# Designing a minibinder for carbon monoxide dehydrogenase subunit G

A methionine in a surface loop marks this site on carbon monoxide dehydrogenase subunit G from Actinomycetes. Nearby, a helical stretch runs from uncharged side chains into a cluster of arginines and lysines.

Target sequence: MAEFDFEQTVQVNGTPDEVWSLITDVPRLVGWISVLHDATTVEELAHYRAVMQDKVGMFKLKADLDIRVTEKTEGQRIVVHAEGEDRQVGSRIVIDATVTMSPGESATGVTVAGRYGISGSAATLGSSTIRRKGDKIVQEFFTNLGKDAA

Starting binder, 92 residues: DMLAYGLAVWFEAQRQFDAQLRAEGVPLTDDALDEVDYQAGNVVDVVREQVAANGGRRPPMRRRDVRRLVSRIVPRFGPELLRRVRAAAAAQ

Computed backbone of the complex, before any changes:
Amino acid sequence: MAEFDFEQTVQVNGTPDEVWSLITDVPRLVGWISVLHDATTVEELAHYRAVMQDKVGMFKLKADLDIRVTEKTEGQRIVVHAEGEDRQVGSRIVIDATVTMSPGESATGVTVAGRYGISGSAATLGSSTIRRKGDKIVQEFFTNLGKDAA
Amino acid sequence: DMLAYGLAVWFEAQRQFDAQLRAEGVPLTDDALDEVDYQAGNVVDVVREQVAANGGRRPPMRRRDVRRLVSRIVPRFGPELLRRVRAAAAAQ
Repeated sequence: MAEFDFEQTVQVNGTPDEVWSLITDVPRLVGWISVLHDATTVEELAHYRAVMQDKVGMFKLKADLDIRVTEKTEGQRIVVHAEGEDRQVGSRIVIDATVTMSPGESATGVTVAGRYGISGSAATLGSSTIRRKGDKIVQEFFTNLGKDAA
Repeated sequence: DMLAYGLAVWFEAQRQFDAQLRAEGVPLTDDALDEVDYQAGNVVDVVREQVAANGGRRPPMRRRDVRRLVSRIVPRFGPELLRRVRAAAAAQ
């Protein structure tokens, strides 16, 4: 198993209510991540699905992600657990993230802290390859979070 | 059964692409290494296709034999590797 942490704070323009609506609009957030597709809501603020497709080293991964909100405190924080498996490649992906709001005078600070892990066949590519791939995906998310704040 | 062989090919392809970038004076940045990793995956895809076309028989796993096999395939992807790495560097 290869596991990696991430944490970044982005200033997001908008009122706390506007920012809360943004960070809980899971299909919109999924749309910021180019390797994720077909976001669907199973139960609002509780359960979502998406499809991850990406080439990681020698593997073409396709995994159905199950995305669950495991904790939420309105206007303050939301905790997400996502997991999926590619049965053809024999790999499993697990993602845990906490999103926290810090209201400011003219913008809201949004901190996203989390961890992702990959196990099975794709983990054999080594931690350097997996980390670089994950860093790009995480950076894409934070870049889009900073842009799409209104 | 194909996993170990695929990894040997992938790592050897990385080594040969790294050498190509060094010979061209291209720094091995994280972006460059990402492109190497991607193109090495394409080399593995070619090997998988050749194995399938040969009734599932894989070539010998000796380091010398893997190196020789990869050296015949890497030139197919070398120009695209350089183009992508240079494009990524120009965007920064």

The binder's first two helices meet around that methionine, the target's M58. Each round makes one change to the working design, the best binder so far. All structures and binding effects here are computed, and only experiments could confirm them.

## F11L

Does F11L leave binding intact? No, it is predicted to impair binding. The binder's F11, on helix 1, only grazes the target's T124 and L125, yet the leucine variant has no reliable bound pose. The larger ring may support the edge of the interface, though such light contact hardly explains the loss. F11 stays.

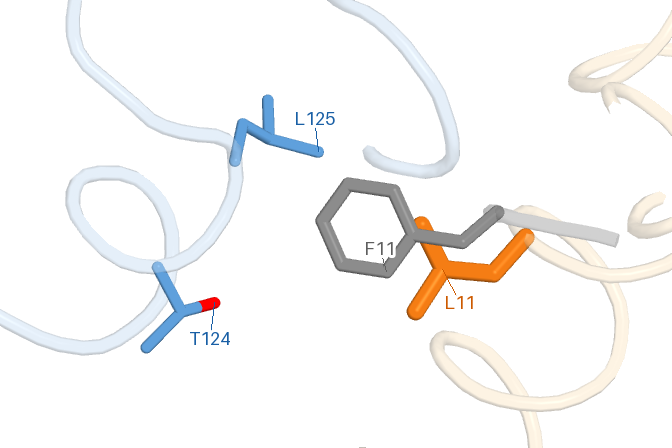
F11L near the target's T124 and L125, with the old side chain gray, the new one orange and target residues blue. In every panel, a dashed line is a polar contact in that particular model; only those that persist from model to model count as bonds in the text.

## L3N

With L3N, does the binder become less sticky toward the target? No, it is modelled as about equally sticky. Early in helix 1, the binder's L3 rests against the target's F59, while asparagine lies against the neighbouring M58. One loop contact seems to substitute for another, and the working design keeps L3.

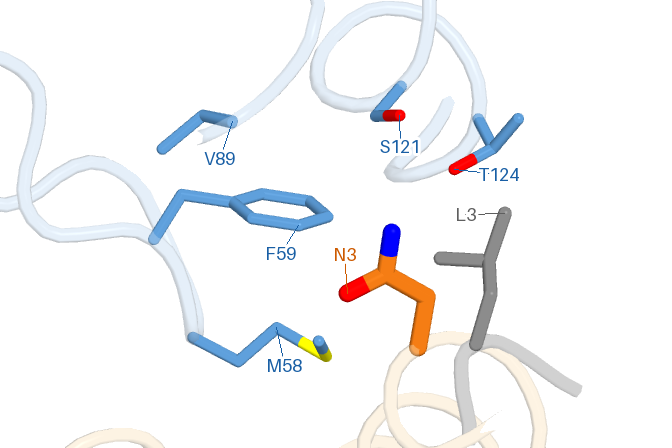
L3N with the target's M58, F59, V89, S121 and T124.

## Y38A

Does Y38A affect how the binder binds? It seems to: predicted binding weakens sharply. The binder's Y38, on helix 2, lies against the target's K55. Alanine removes the ring and its hydroxyl, and the binder can no longer be placed with confidence. A lone methyl group may offer that lysine too little, in either packing or polar attraction. Y38 remains.

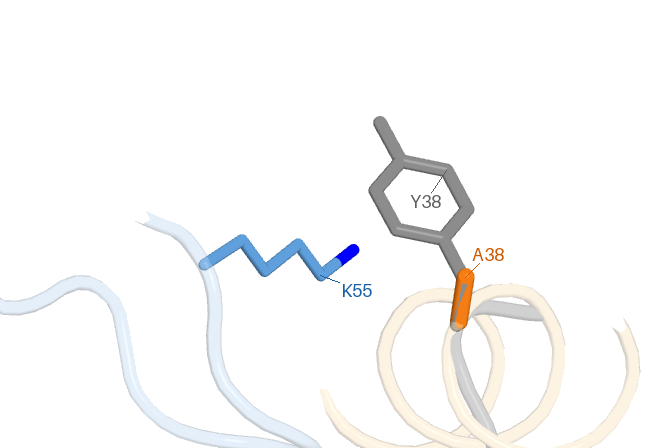
Y38A beside the target's K55, laid onto the earlier design's pose.

## L7K

True or false: would the L7K variant outperform the working design? False, it is predicted to underperform. The binder's L7, on helix 1, nestles against the target's M58 and T124. With lysine, no dependable pose emerges, probably because a charge is costly to bury against this largely nonpolar patch. L7 is kept.

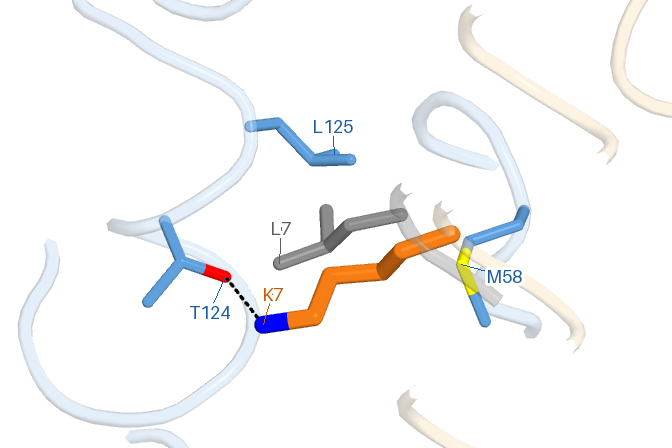
L7K with the target's M58, T124 and L125.

## G41S

Is G41S expected to enhance or reduce affinity? Neither is expected. The binder's G41, on helix 2, brushes the target's K55, G57 and M58, and serine still brushes K55 and G57. Elsewhere, the binder's L7 and F11 gain packing against the target's F59 and L125 respectively, while its N42 loses a hydrogen bond to K55. These shifts may cancel out, and glycine stays.

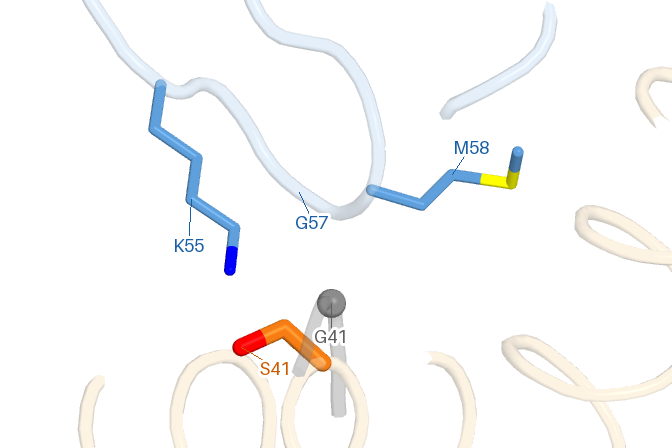
G41S near the target's K55, G57 and M58.

## L33D

Does L33D sacrifice binding strength? Yes, predicted strength falls. The binder's L33, on helix 2, leans on the target's R132. Aspartate might look like a natural partner for arginine, but the variant's pose is uncertain. Arginine also has a hydrocarbon stem, against which a short, charged side chain probably packs poorly. The change is dropped.

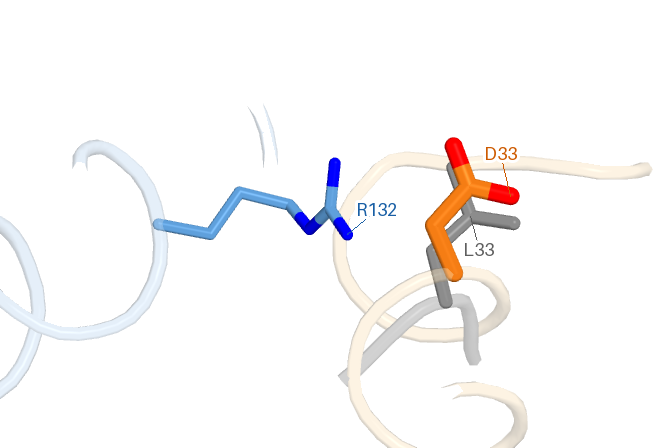
L33D beside the target's R132.

## L33Q

Does L33Q leave binding intact? Yes, predicted binding is essentially untouched. Glutamine preserves the packing against the target's R132, although the binder's D37 loses its hydrogen bond to the target's T129. Taken with L33D, this suggests that the position tolerates polarity if the side chain is neutral and long enough. With no gain, L33 stays.

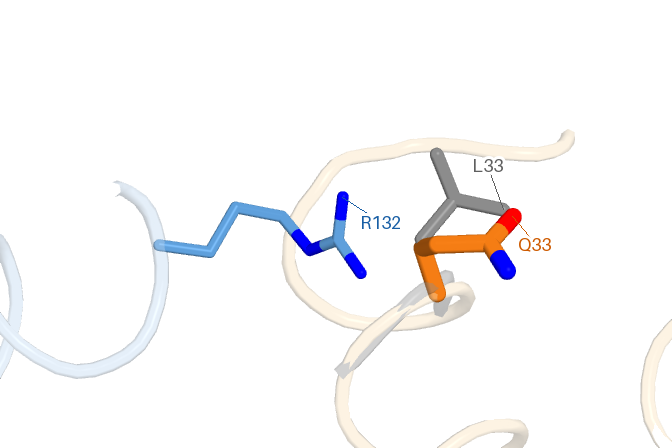
L33Q beside the target's R132.

## Y38D

With Y38D, does the binder become less sticky? No, it is computed to be about as sticky as before. Aspartate only skims the target's K55, where tyrosine lies against it. Attraction between opposite charges may make up for the lost packing, which alanine cannot do, though no salt bridge appears. The working design retains Y38.

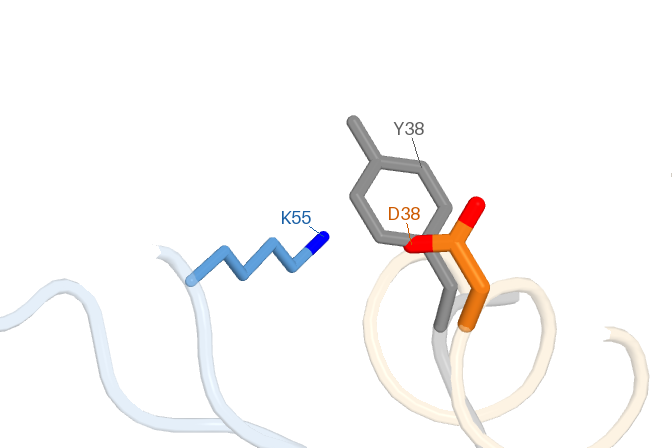
Y38D beside the target's K55.

## W10V

Does W10V affect how the binder binds? It seems to: modelled binding becomes far weaker. From helix 1, the binder's W10 spans the target's loop residues G57 and M58 and its helical residues L125 and T129. Valine yields no trustworthy pose. It is probably too short to bridge these surfaces, and its branched shape is less suited to a helix. The change is set aside.

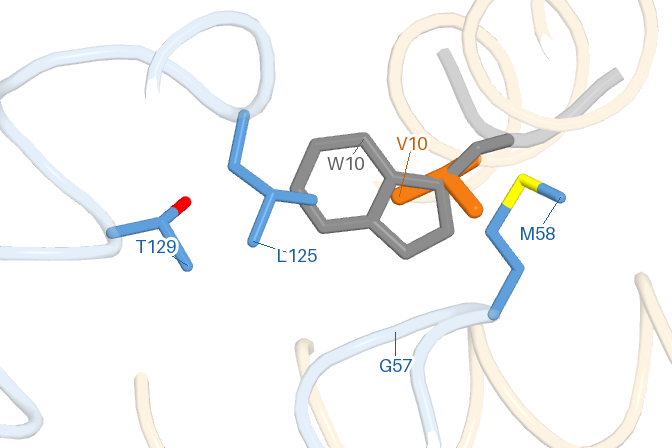
W10V among the target's G57, M58, L125 and T129.

## D34M

True or false: would the D34M variant outperform the working design? True, it is predicted to bind better. The binder's D34, on helix 2, contacts the target's R132 and K136 and forms salt bridges with them. Methionine gives up the charge pairing but packs against both and also reaches K133.

Elsewhere, the binder's D37 loses its hydrogen bond to the target's T129, and its D30 comes close to the like-charged D135 of the target. Broader packing along the arginine and lysine stems seems to outweigh these costs. D34M enters the working design.

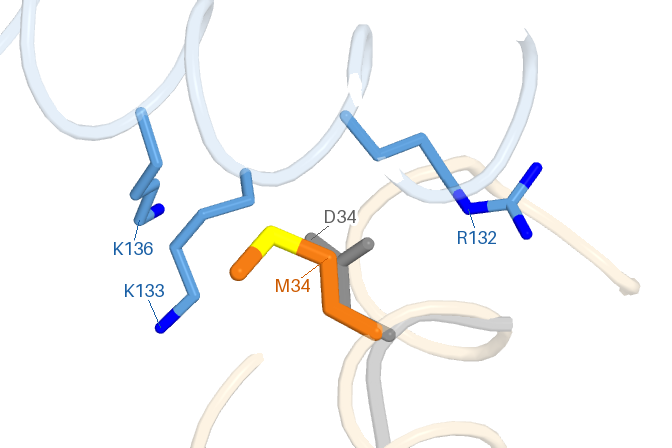
D34M with the target's R132, K133 and K136.

## D45T

Is D45T expected to enhance or reduce affinity? It is expected to reduce it greatly. In the working design, D45 on the binder's helix 2 forms salt bridges with K55 and K60 on the target's strands. Neutral threonine cannot replace them, and no convincing complex emerges. Charge pairing appears to matter more here than at position 34, and D45 stays.

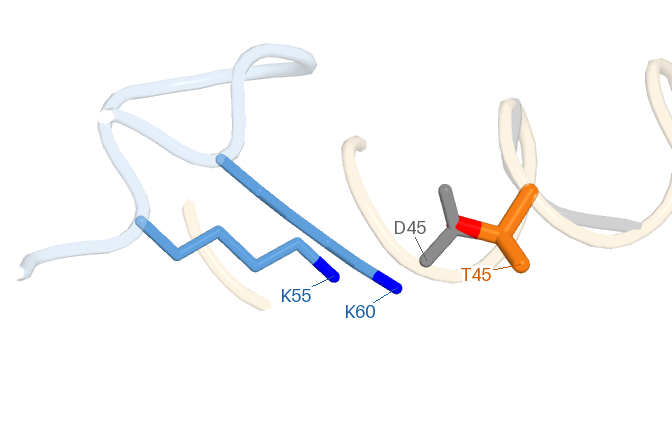
D45T near the target's K55 and K60, laid onto the earlier design's pose.

## W10F

Does W10F sacrifice binding strength? No, predicted strength improves. Phenylalanine keeps tryptophan's contacts with the target's G57, M58 and L125 but lets go of T129. That threonine now forms a hydrogen bond with the binder's Q14 and packs against its D37, while the binder's F11 settles onto the target's L125.

The smaller ring plausibly spans a gap that valine cannot, while letting its neighbours move closer. W10F joins D34M in the working design.

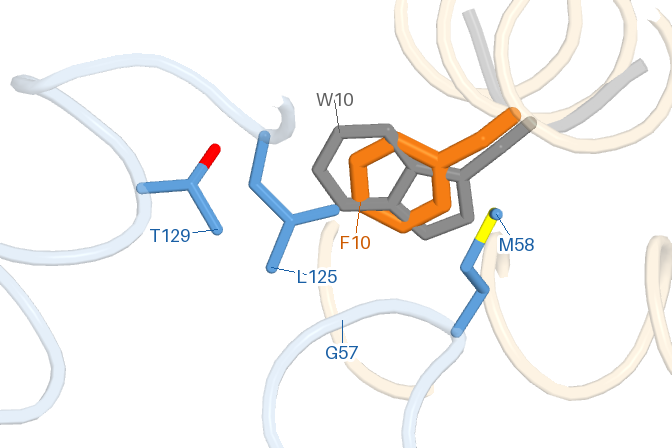
W10F among the target's G57, M58, L125 and T129.

## D30L

Does D30L leave binding intact? No, it severely impairs predicted binding. The binder's D30, on helix 2, forms a salt bridge with the target's R131 and rests on R132, but also sits near the negative D135. Leucine would remove that repulsion, yet the variant cannot be placed reliably. The salt bridge is probably worth more than the repulsion costs. D30 is kept.

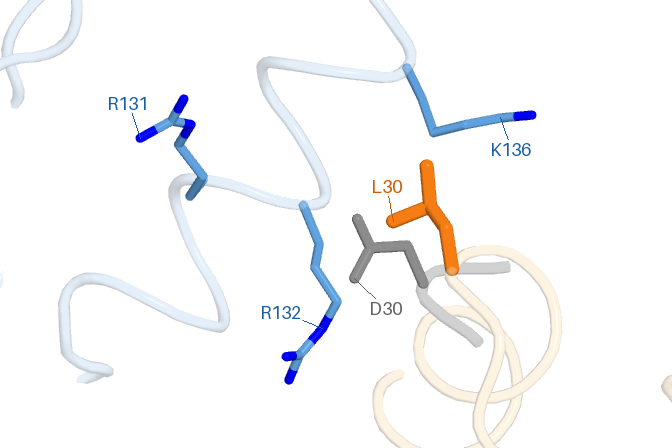
D30L with the target's R131, R132 and K136.

## G6M

With G6M, does the binder become less sticky? No, its predicted stickiness is about the same. The binder's G6, on helix 1, scarcely reaches the target's M58. Methionine makes fuller contact there, and the binder's F10 gains packing against the target's T129. The contacts do not explain why this brings no benefit, and G6 remains.

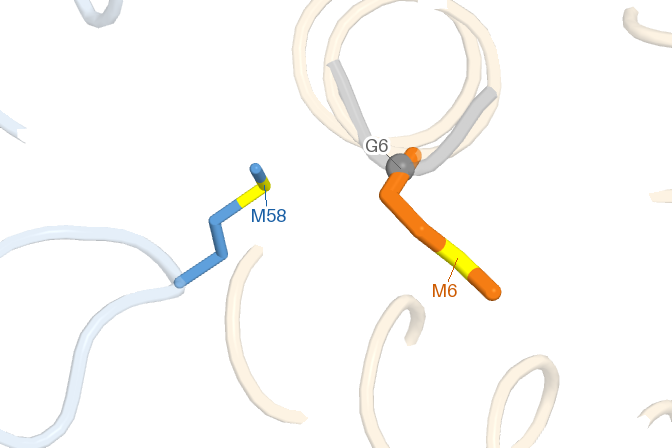
G6M beside the target's M58.

## Q14V

Does Q14V affect how the binder binds? It seems to: computed binding weakens greatly. The binder's Q14, on helix 1, makes the hydrogen bond to the target's T129 that arrives with W10F. Valine has neither the reach nor the polar group for it, and its variant lacks a dependable pose. Losing that bond is a likely cause. Q14 stays.

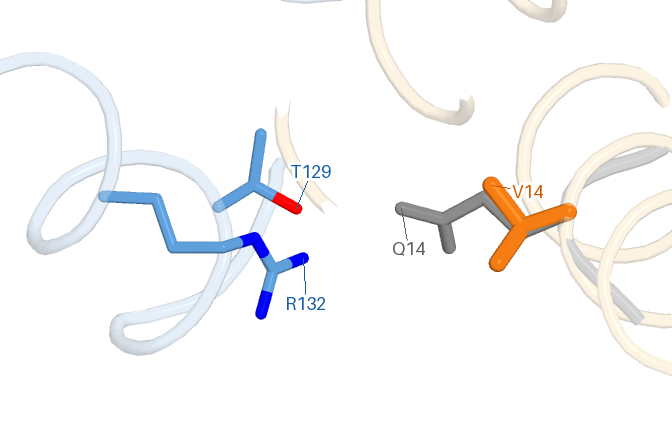
Q14V near the target's T129 and R132, laid onto the earlier design's pose.

## What this target wants

The best design carries D34M and W10F, and it is predicted to bind far better than the starting binder, with a confidently modelled interface.

Final sequence: DMLAYGLAVFFEAQRQFDAQLRAEGVPLTDDALMEVDYQAGNVVDVVREQVAANGGRRPPMRRRDVRRLVSRIVPRFGPELLRRVRAAAAAQ

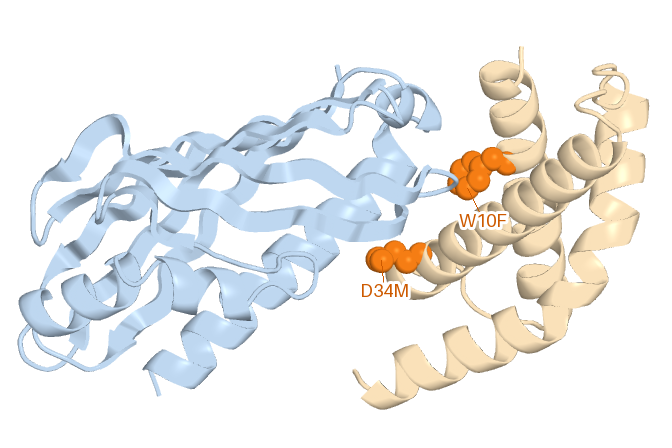
The final complex, with the target pale blue, the binder pale orange and the changed side chains, F10 and M34, as orange spheres.

On the binder's helix 1, the predictions favor a hydrophobic face against the target's M58 and L125: leucine at 7, phenylalanine at 11 and an aromatic ring at 10, where phenylalanine beats tryptophan. Beside them, they favor glutamine at 14 to hydrogen-bond with the target's T129.

On helix 2, they favor a mix of charge pairing and packing. The binder's D30 and D45 pair with the target's R131 and K60, while methionine at 34 and leucine or glutamine at 33 lie against the basic cluster around the target's R132. Position 38 accepts tyrosine or aspartate opposite the target's K55. The binder's D31, D37, N42 and R48 add polar contacts and its V44 touches the target's M58, but their importance is untested.

The predictions disfavor lysine at 7, aspartate at 33, leucine at 11, valine at 10 or 14, alanine at 38, and the neutral replacements tried at 30 and 45. They are indifferent to the changes tried at 3, 6 and 41. Overall, they favor treating each of the target's positive residues individually, since some positions facing them call for an acid and others for a neutral side chain that packs.